Side-chain replacements in a minibinder against a maltose transport ATP-binding protein

The starting design is a 94-residue minibinder that lays its third and fourth helices against the maltose/maltodextrin transport ATP-binding protein of Gammaproteobacteria. All structures and binding effects described here are computed, and none has been measured.

Target sequence: MNFLPVKVTATAIEQVQVELPNRQQIWLPVESRGVQVGANMSLGIRPEHLLPSDIADVTLEGEVQVVEQLGHETQIHIQIPAIRQNLVYRQNDVVLVEEGATFAIGLPPERCHLFRGGWQRMSSSASRAGCLRPP

Starting design: SSHRRMRNLIDSILDLVFSGKDFSAEEILREVRRFLRQNPGISAEDFLNERMEMFGRRMNEAESKLSEKELERIMERMKRLMDELADGLEADAQ

Folding the sequences together gives this model.
């Protein structure tokens, strides 16, 4: 399961809007009860639920770190800017992609999960700390 | 080291989440609070982030071994635990 940090930007009945690390905003069809605007959360998505970028409305772009050919499936490990953990993309086809290449993946809203307590540490950004942490 | 002790505690929590056995979120929260008091160099944020990373790795390994229904149960169990831990730890920070 992949996790990425998100910030809640709006709530509605049975929907939560979040800001992704690339600043895109996406509405997720998830429970909004107890969710507060401005909260930092974790967006979870399973590797096999990620989409090819050419059929997705929302995409994330990164650099391929590892390609694993596991028989009839391929697992691609992608480093995405501002996300500490590499995302794993799994496809039941042979995917011809090289390590070091730029690769985009699609993020389907209906497959996303929200988890509380998804804090992200930035290595050196004081601007993030200043925006989110009044003394 | 304090980071090794943190990972050991998280492993124990994840063992419970994946086991299917009942667990007390209040008892787990009590153990996490004790750990954070005993290890002031580790923030609640650090703990929660490491837990998410470790949970993600276990889920990646389990996805080839467990059924969809088992994986959904594990995610639901983790979501409930996360809500309890986040609520308790945020209250402590106030």
């Amino acid at each position: 399961m992949n996790f990425l940090p998100v910030k809640v930007t709006a709530t509605a009945i049975e929907q939560v809007q979040v800001e992704l690390p690339n600043r895109q905003q996406i509405w997720l069809p998830v429970e909004s009860r107890g969710v507060q605007v401005g909260a930092n959360m974790s967006l979870g998505i399973r590797p096999e639920h990620l989409l090819p970028s050419d059929i997705a409305d929302v995409t994330l772009e990164g650099e391929v770190q590892v390609v694993e050919q596991l028989g009839h499936e391929t697992q691609i490990h992608i480093q995405i800017p501002a996300i500490r953990q590499n995302l794993v993309y799994r496809q039941n086809d042979v995917v011809l992609v090289e390590e070091g290449a730029t690769f985009a993946i699609g993020l389907p809203p209906e497959r996303c999960h929200l988890f509380r307590g998804g804090w992200q540490r930035m290595s050196s950004s004081a601007s993030r700390a200043g925006c989110l942490r009044p003394p | 080291s304090s980071h090794r002790r943190m990972r050991n505690l998280i492993d124990s929590i994840l063992d419970l989440v994946f086991s299917g056995k009942d667990f007390s979120a209040e008892e787990i929260l009590r153990e996490v609070r004790r750990f954070l008091r005993q290890n002031p160099g580790i923030s609640a944020e650090d703990f929660l982030n490491e837990r998410m990373e470790m949970f993600g790795r276990r889920m990646n390994e389990a996805e080839s071994k467990l059924s969809e229904k088992e994986l959904e149960r594990i995610m639901e169990r983790m979501k409930r635990l996360m809500d309890e831990l986040a609520d308790g730890l945020e209250a402590d920070a106030q």

At the centre of the interface, binder Met52, Phe55, Met59, Met75 and Met82 cover a patch formed by target Met1, Phe3, His113 and Phe115. Around it, acidic binder residues pair with target Arg46, Arg84, Arg90 and Arg116, while the early turns of helix 3 rest against target Trp119.

The replacement E53D, in helix 3, is predicted to leave stability about unchanged. The shorter aspartate gives up the salt bridge to target Arg84, which suggests that this pair contributes little. The starting design remains the running best.

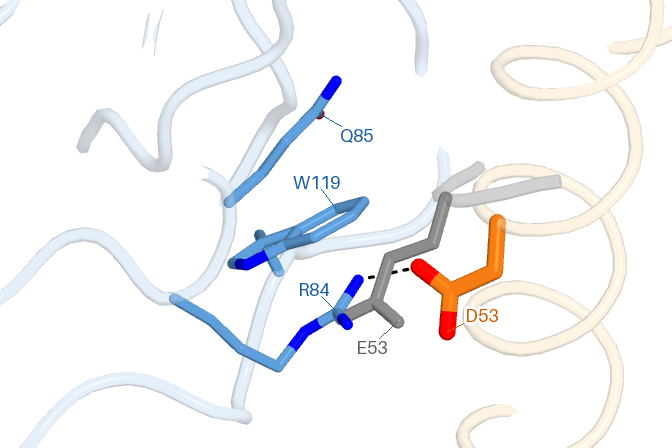
E53D near target Arg84, Gln85 and Trp119, with the old side chain gray, the new one orange and target residues blue. Here and below, any dashes link polar atoms that lie close in one sampled model; the text goes by what most predictions agree on, which may be fewer bonds.

In helix 4, M82Q also has little predicted effect and is not kept. Methionine lies against target Phe115, whereas glutamine hydrogen-bonds to the backbone of target Arg116, perhaps offsetting the lost nonpolar contact.

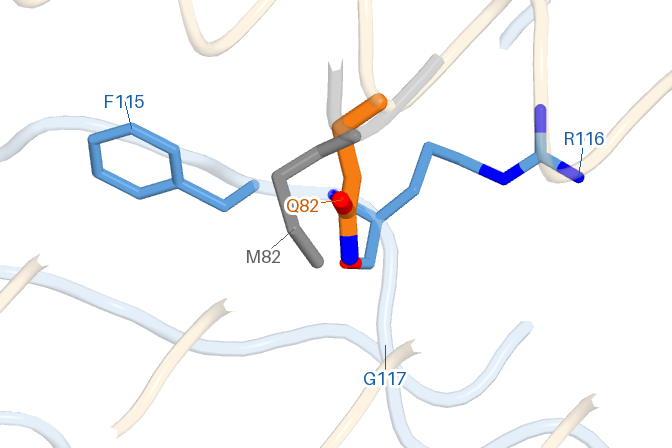
M82Q beside target Phe115, Arg116 and Gly117.

The helix 3 variant L48E/N60D is predicted to stabilize the complex and becomes the running best. Binder Glu48 leans on target Trp119 as leucine did, and binder Asp60 retains the hydrogen bond to the backbone of target Met1. These contacts do not explain the gain. Added negative charge may suit the arginine-rich site, but neither replacement can be credited alone.

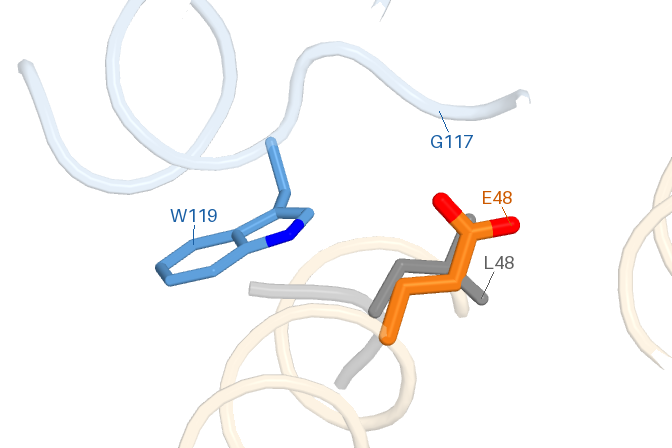
L48E beside target Gly117 and Trp119.

E48S/N49F/L71D/K79L is predicted to destabilize the complex greatly and is discarded. In the running best, binder Glu48 and Lys79 contact target Trp119 and Phe115, respectively, while binder Asn49 and Leu71 only graze the target. The variant cannot be placed reliably, and the loss cannot be assigned to one replacement.

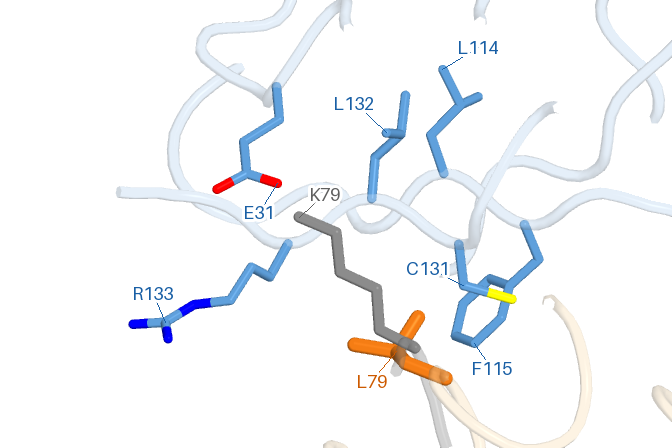
K79L with nearby target residues, including Glu31, Leu114 and Phe115.

A large destabilization is also predicted for E68Y, in helix 4. Binder Glu68 forms a salt bridge with target Arg46 that a bulky, neutral tyrosine cannot supply. Losing that charge is a plausible cause, although the variant's binding geometry is uncertain.

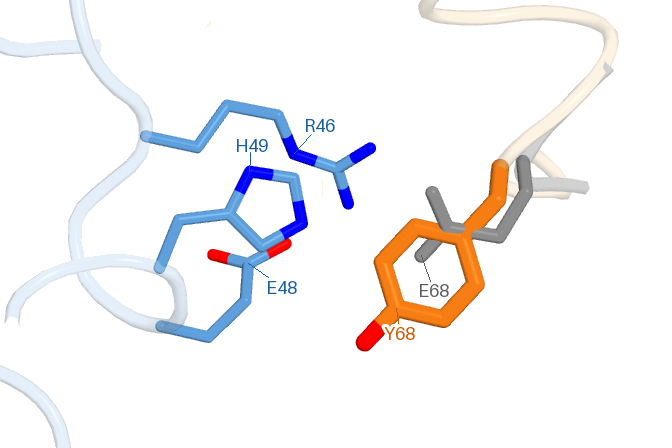
E68Y near target Arg46, Glu48 and His49.

K79W, further along helix 4, is predicted to destabilize the complex severely. Binder Lys79 lies against target Phe115, and the broad tryptophan ring may not fit in its place. No dependable model of the variant complex is available to confirm this.

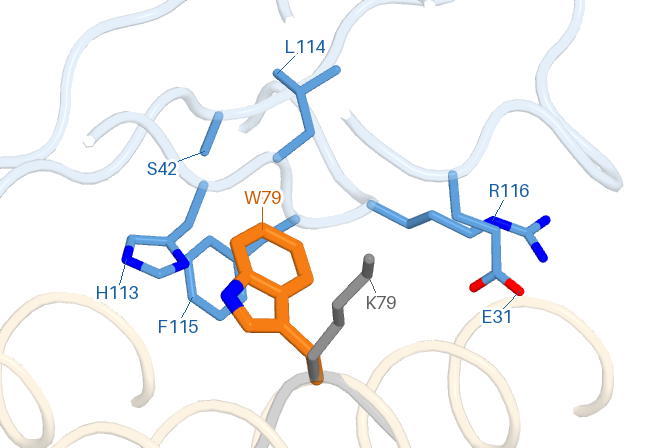
K79W overlaid on the earlier pose, near target His113, Leu114 and Phe115.

With E48D, predicted stability stays about the same. The shorter acid contacts target Gly117 instead of Trp119, and binder Glu63 gains a salt bridge to target Arg46. Either acid appears acceptable here, and the running best keeps glutamate.

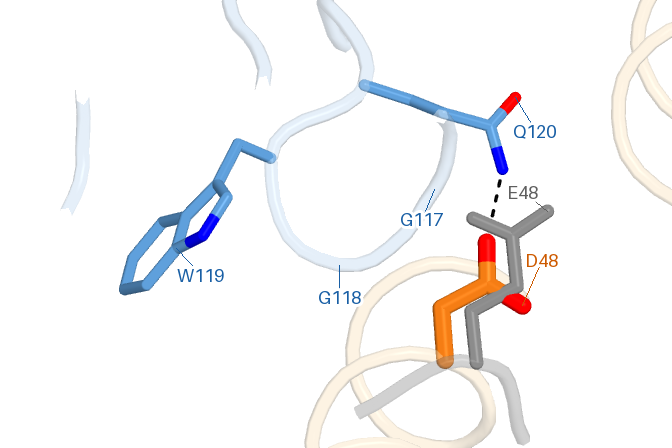
E48D beside the target loop from Gly117 to Gln120.

M75E is likewise predicted to be neutral and is set aside. Binder Met75, in helix 4, touches target Met1, His113 and Phe115. Glutamate loses the phenylalanine contact but adds a hydrogen bond to the histidine, apparently an even trade.

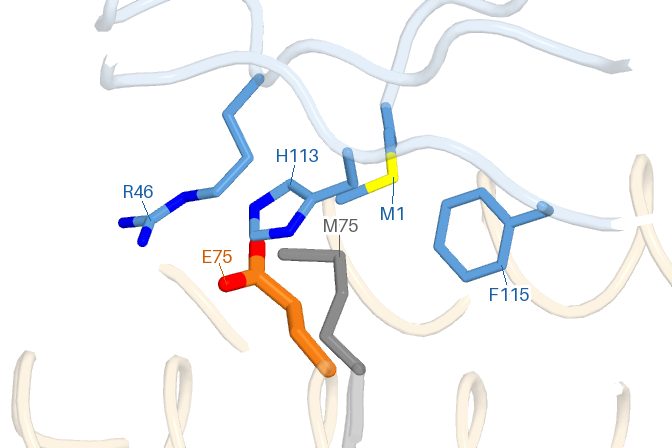
M75E among target Met1, Arg46, His113 and Phe115.

K79V is predicted to stabilize the complex and joins L48E/N60D in the running best. Valine meets target Phe115 as lysine did, but a compact, uncharged side chain probably suits the aromatic surface better. Elsewhere, binder Glu68 gains a hydrogen bond to target His49 and a salt bridge to target Arg111, and binder Glu72 pairs with target Arg46. The backbone hydrogen bond between binder Gly56 and target Met1 is lost. Some of the benefit may therefore come from a shift in how the helices sit.

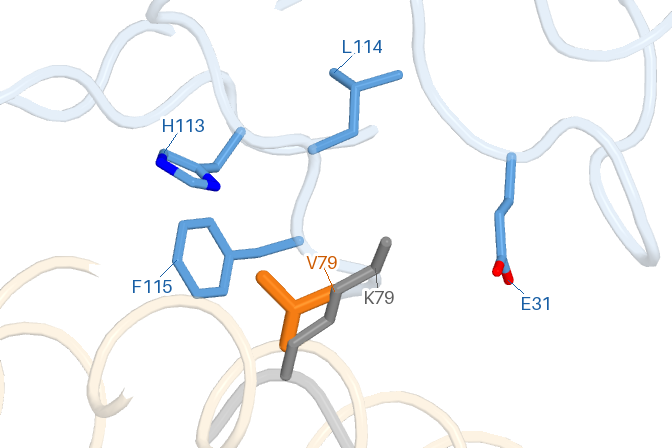
K79V near target Glu31, His113, Leu114 and Phe115.

Together, D60E/M75S are predicted to destabilize the complex sharply and are not carried forward. Binder Asp60 hydrogen-bonds to the backbone of target Met1, and binder Met75 covers target Met1, His113 and Phe115. Lengthening one side chain while shrinking the other may disturb this shared patch, but the variant has no reliable placement and the two effects cannot be separated.

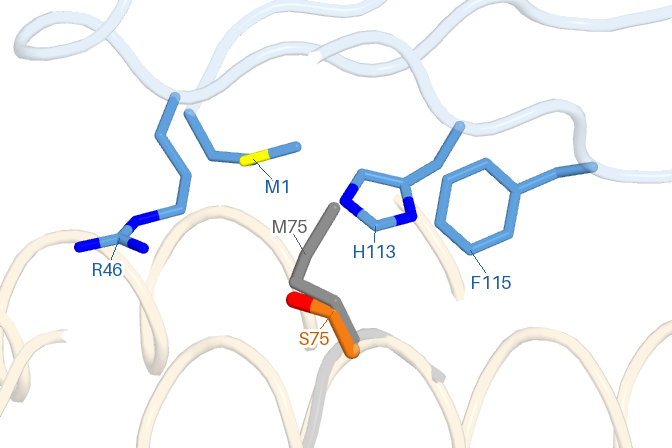
M75S overlaid on the earlier pose, with target Met1, Arg46, His113 and Phe115.

M75I is predicted to stabilize the complex, giving a new running best. Isoleucine keeps the contacts with target Met1 and His113 and touches Arg46 in place of Phe115. Binder Gly56 recovers its backbone hydrogen bond, binder Glu90 pairs with target Arg121, and binder Met82 leaves target Phe115. The branched side chain may seat helix 4 more favorably, though no single contact clearly accounts for the gain.

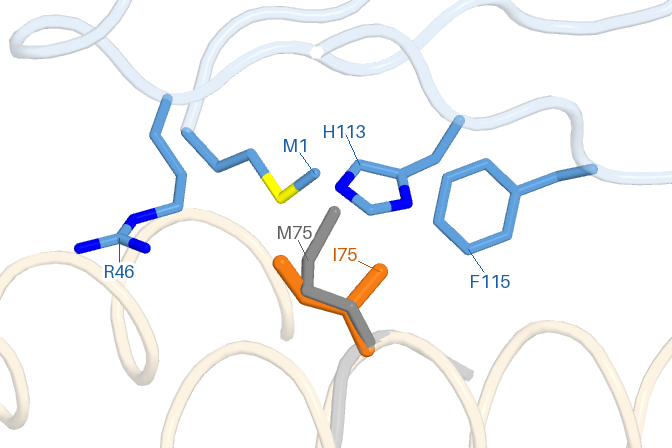
M75I with the old binder overlaid on the new pose, among target Met1, Arg46, His113 and Phe115.

Late in helix 4, A86L is predicted to destabilize the complex and is dropped. Leucine retains alanine's contact with target Arg116 and extends to Gly117, while the salt bridge between binder Glu90 and target Arg121 disappears. The added contact may come at the cost of shifting this target loop.

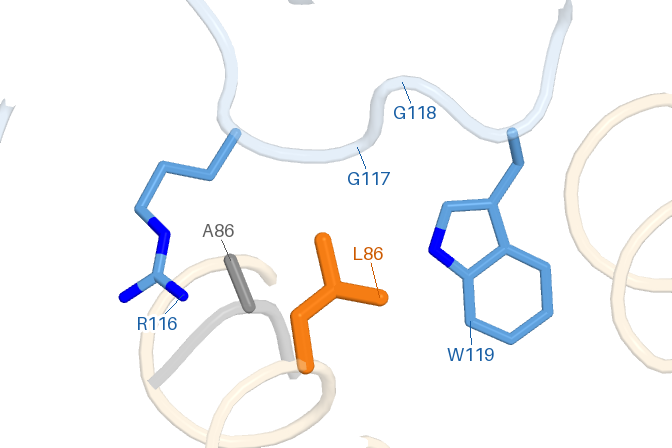
A86L beside the target loop from Arg116 to Trp119.

The variant R51L/K69R/V79I/A86V is predicted to stabilize the complex, and all four replacements enter the running best. Binder positions 51 and 69 make no persistent target contact before or after. Binder Ile79 and Val86 present slightly larger nonpolar groups to the same partners, target Phe115 and Arg116. Target Arg121 now pairs with binder Glu50 instead of Glu90, binder Asn49 settles against target Gly118 and Arg121, and binder Glu48 leaves target Trp119. Which replacement matters most is unresolved.

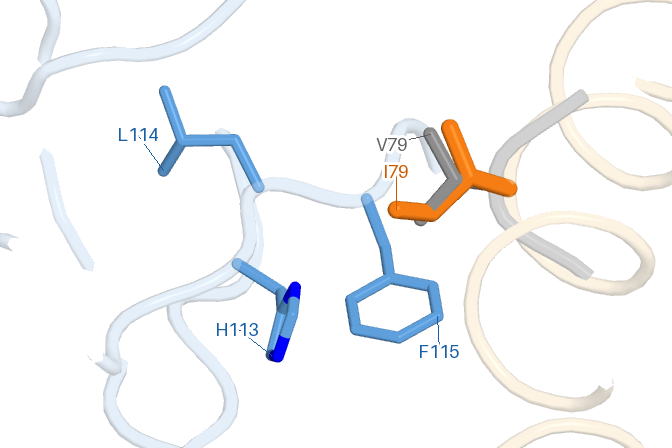
V79I beside target His113, Leu114 and Phe115.

For E72L, the prediction is a strongly destabilized complex. Binder Glu72, in helix 4, forms a salt bridge with target Arg46 and a hydrogen bond with target His113. Leucine can make neither, which probably explains the loss, although how the variant would sit is unclear.

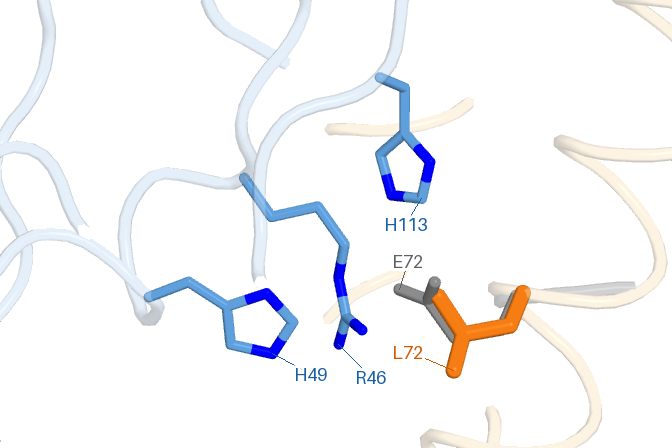
E72L overlaid on the earlier pose, near target Arg46, His49 and His113.

I75E is predicted neither to stabilize nor to destabilize the complex appreciably, so isoleucine stays. Glutamate loses the contact that isoleucine now makes with target Phe115, but forms a salt bridge to target Arg46 and a hydrogen bond to target His113. Binder Glu72 loses those same interactions, so one acid seems merely to take over from the other.

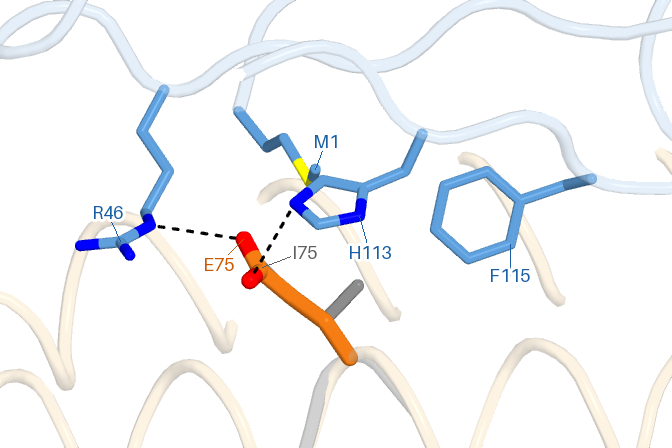
I75E among target Met1, Arg46, His113 and Phe115.

V86M makes little difference to predicted stability and is not adopted. Methionine adds target Gly117 to valine's contact with Arg116, and binder Asn49 gains hydrogen bonds to the backbone of target Gln120 and Arg121. Because methionine is tolerated, size alone is unlikely to explain the earlier result with leucine.

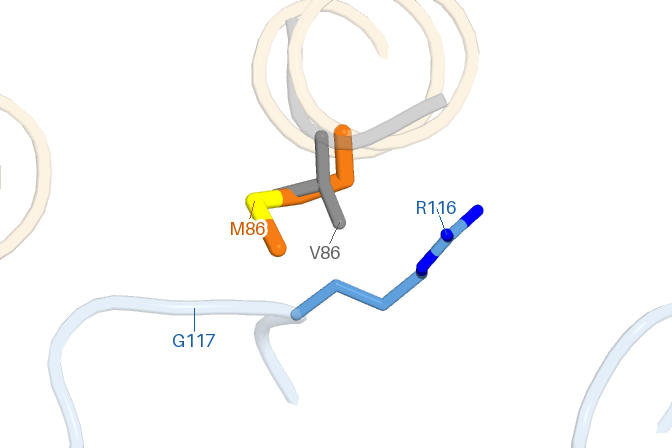
V86M beside target Arg116 and Gly117.

N49H/I79G is predicted to destabilize the complex and is rejected. Histidine exchanges asparagine's packing against target Gly118 and Arg121 for a hydrogen bond to the Gly118 backbone, and glycine scarcely reaches target Phe115. Binder Glu45 and Glu50 also lose their contacts with target Gln120 and Arg121. Uncovering the phenylalanine, loosening helix 4 with glycine or disturbing the target loop could each contribute.

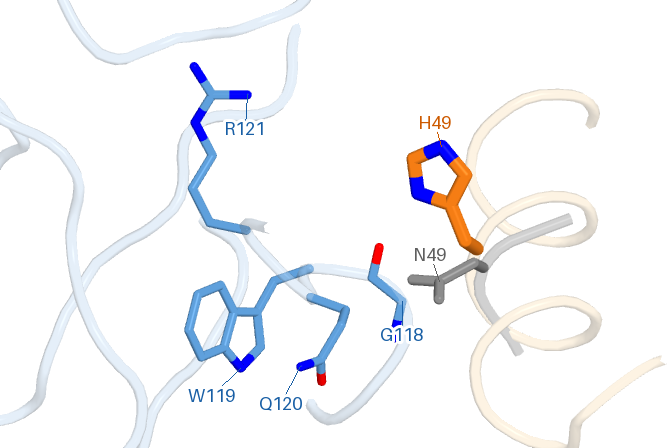
N49H beside the target loop from Gly118 to Arg121.

The best design overall carries L48E/R51L/N60D/K69R/M75I/K79I/A86V. It is predicted to form a far more stable complex than the starting design, and its interface is modelled with confidence.

Final design: SSHRRMRNLIDSILDLVFSGKDFSAEEILREVRRFLRQNPGISAEDFENELMEMFGRRMDEAESKLSERELERIIERMIRLMDELVDGLEADAQ

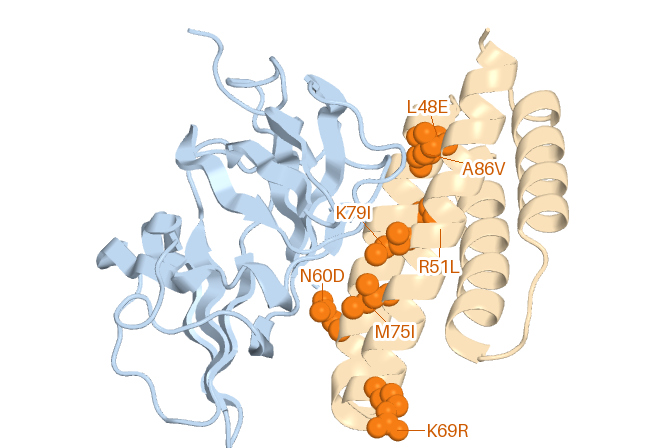
The final complex, with the target pale blue, the binder pale orange and side chains that differ from the start shown as orange spheres.

For this target, the predictions favor a nonpolar centre bordered by acids. Binder Met52, Phe55, Met59, Ile75, Met78 and Ile79 cover the patch of target Met1, Phe3 and Phe115. Binder position 79 does best with a compact, branched side chain such as valine or isoleucine. Position 75 prefers isoleucine to methionine but tolerates glutamate, and position 86 accepts valine or methionine against target Arg116.

Among the acids, binder Glu68 and Glu72, which engage target Arg46, His49, Arg111 and His113, have the clearest support. Binder Asp60 holds the backbone of target Met1, and further salt bridges join binder Glu50 and Glu53 to target Arg121, binder Glu63 to target Arg90, and binder Asp87 and Glu90 to target Arg116. The predictions argue against trading the acids at binder positions 68 and 72 for large neutral side chains, and against tryptophan at 79 or leucine at 86. Serine at 75 and glycine at 79 are also suspect, although each appears only alongside another replacement.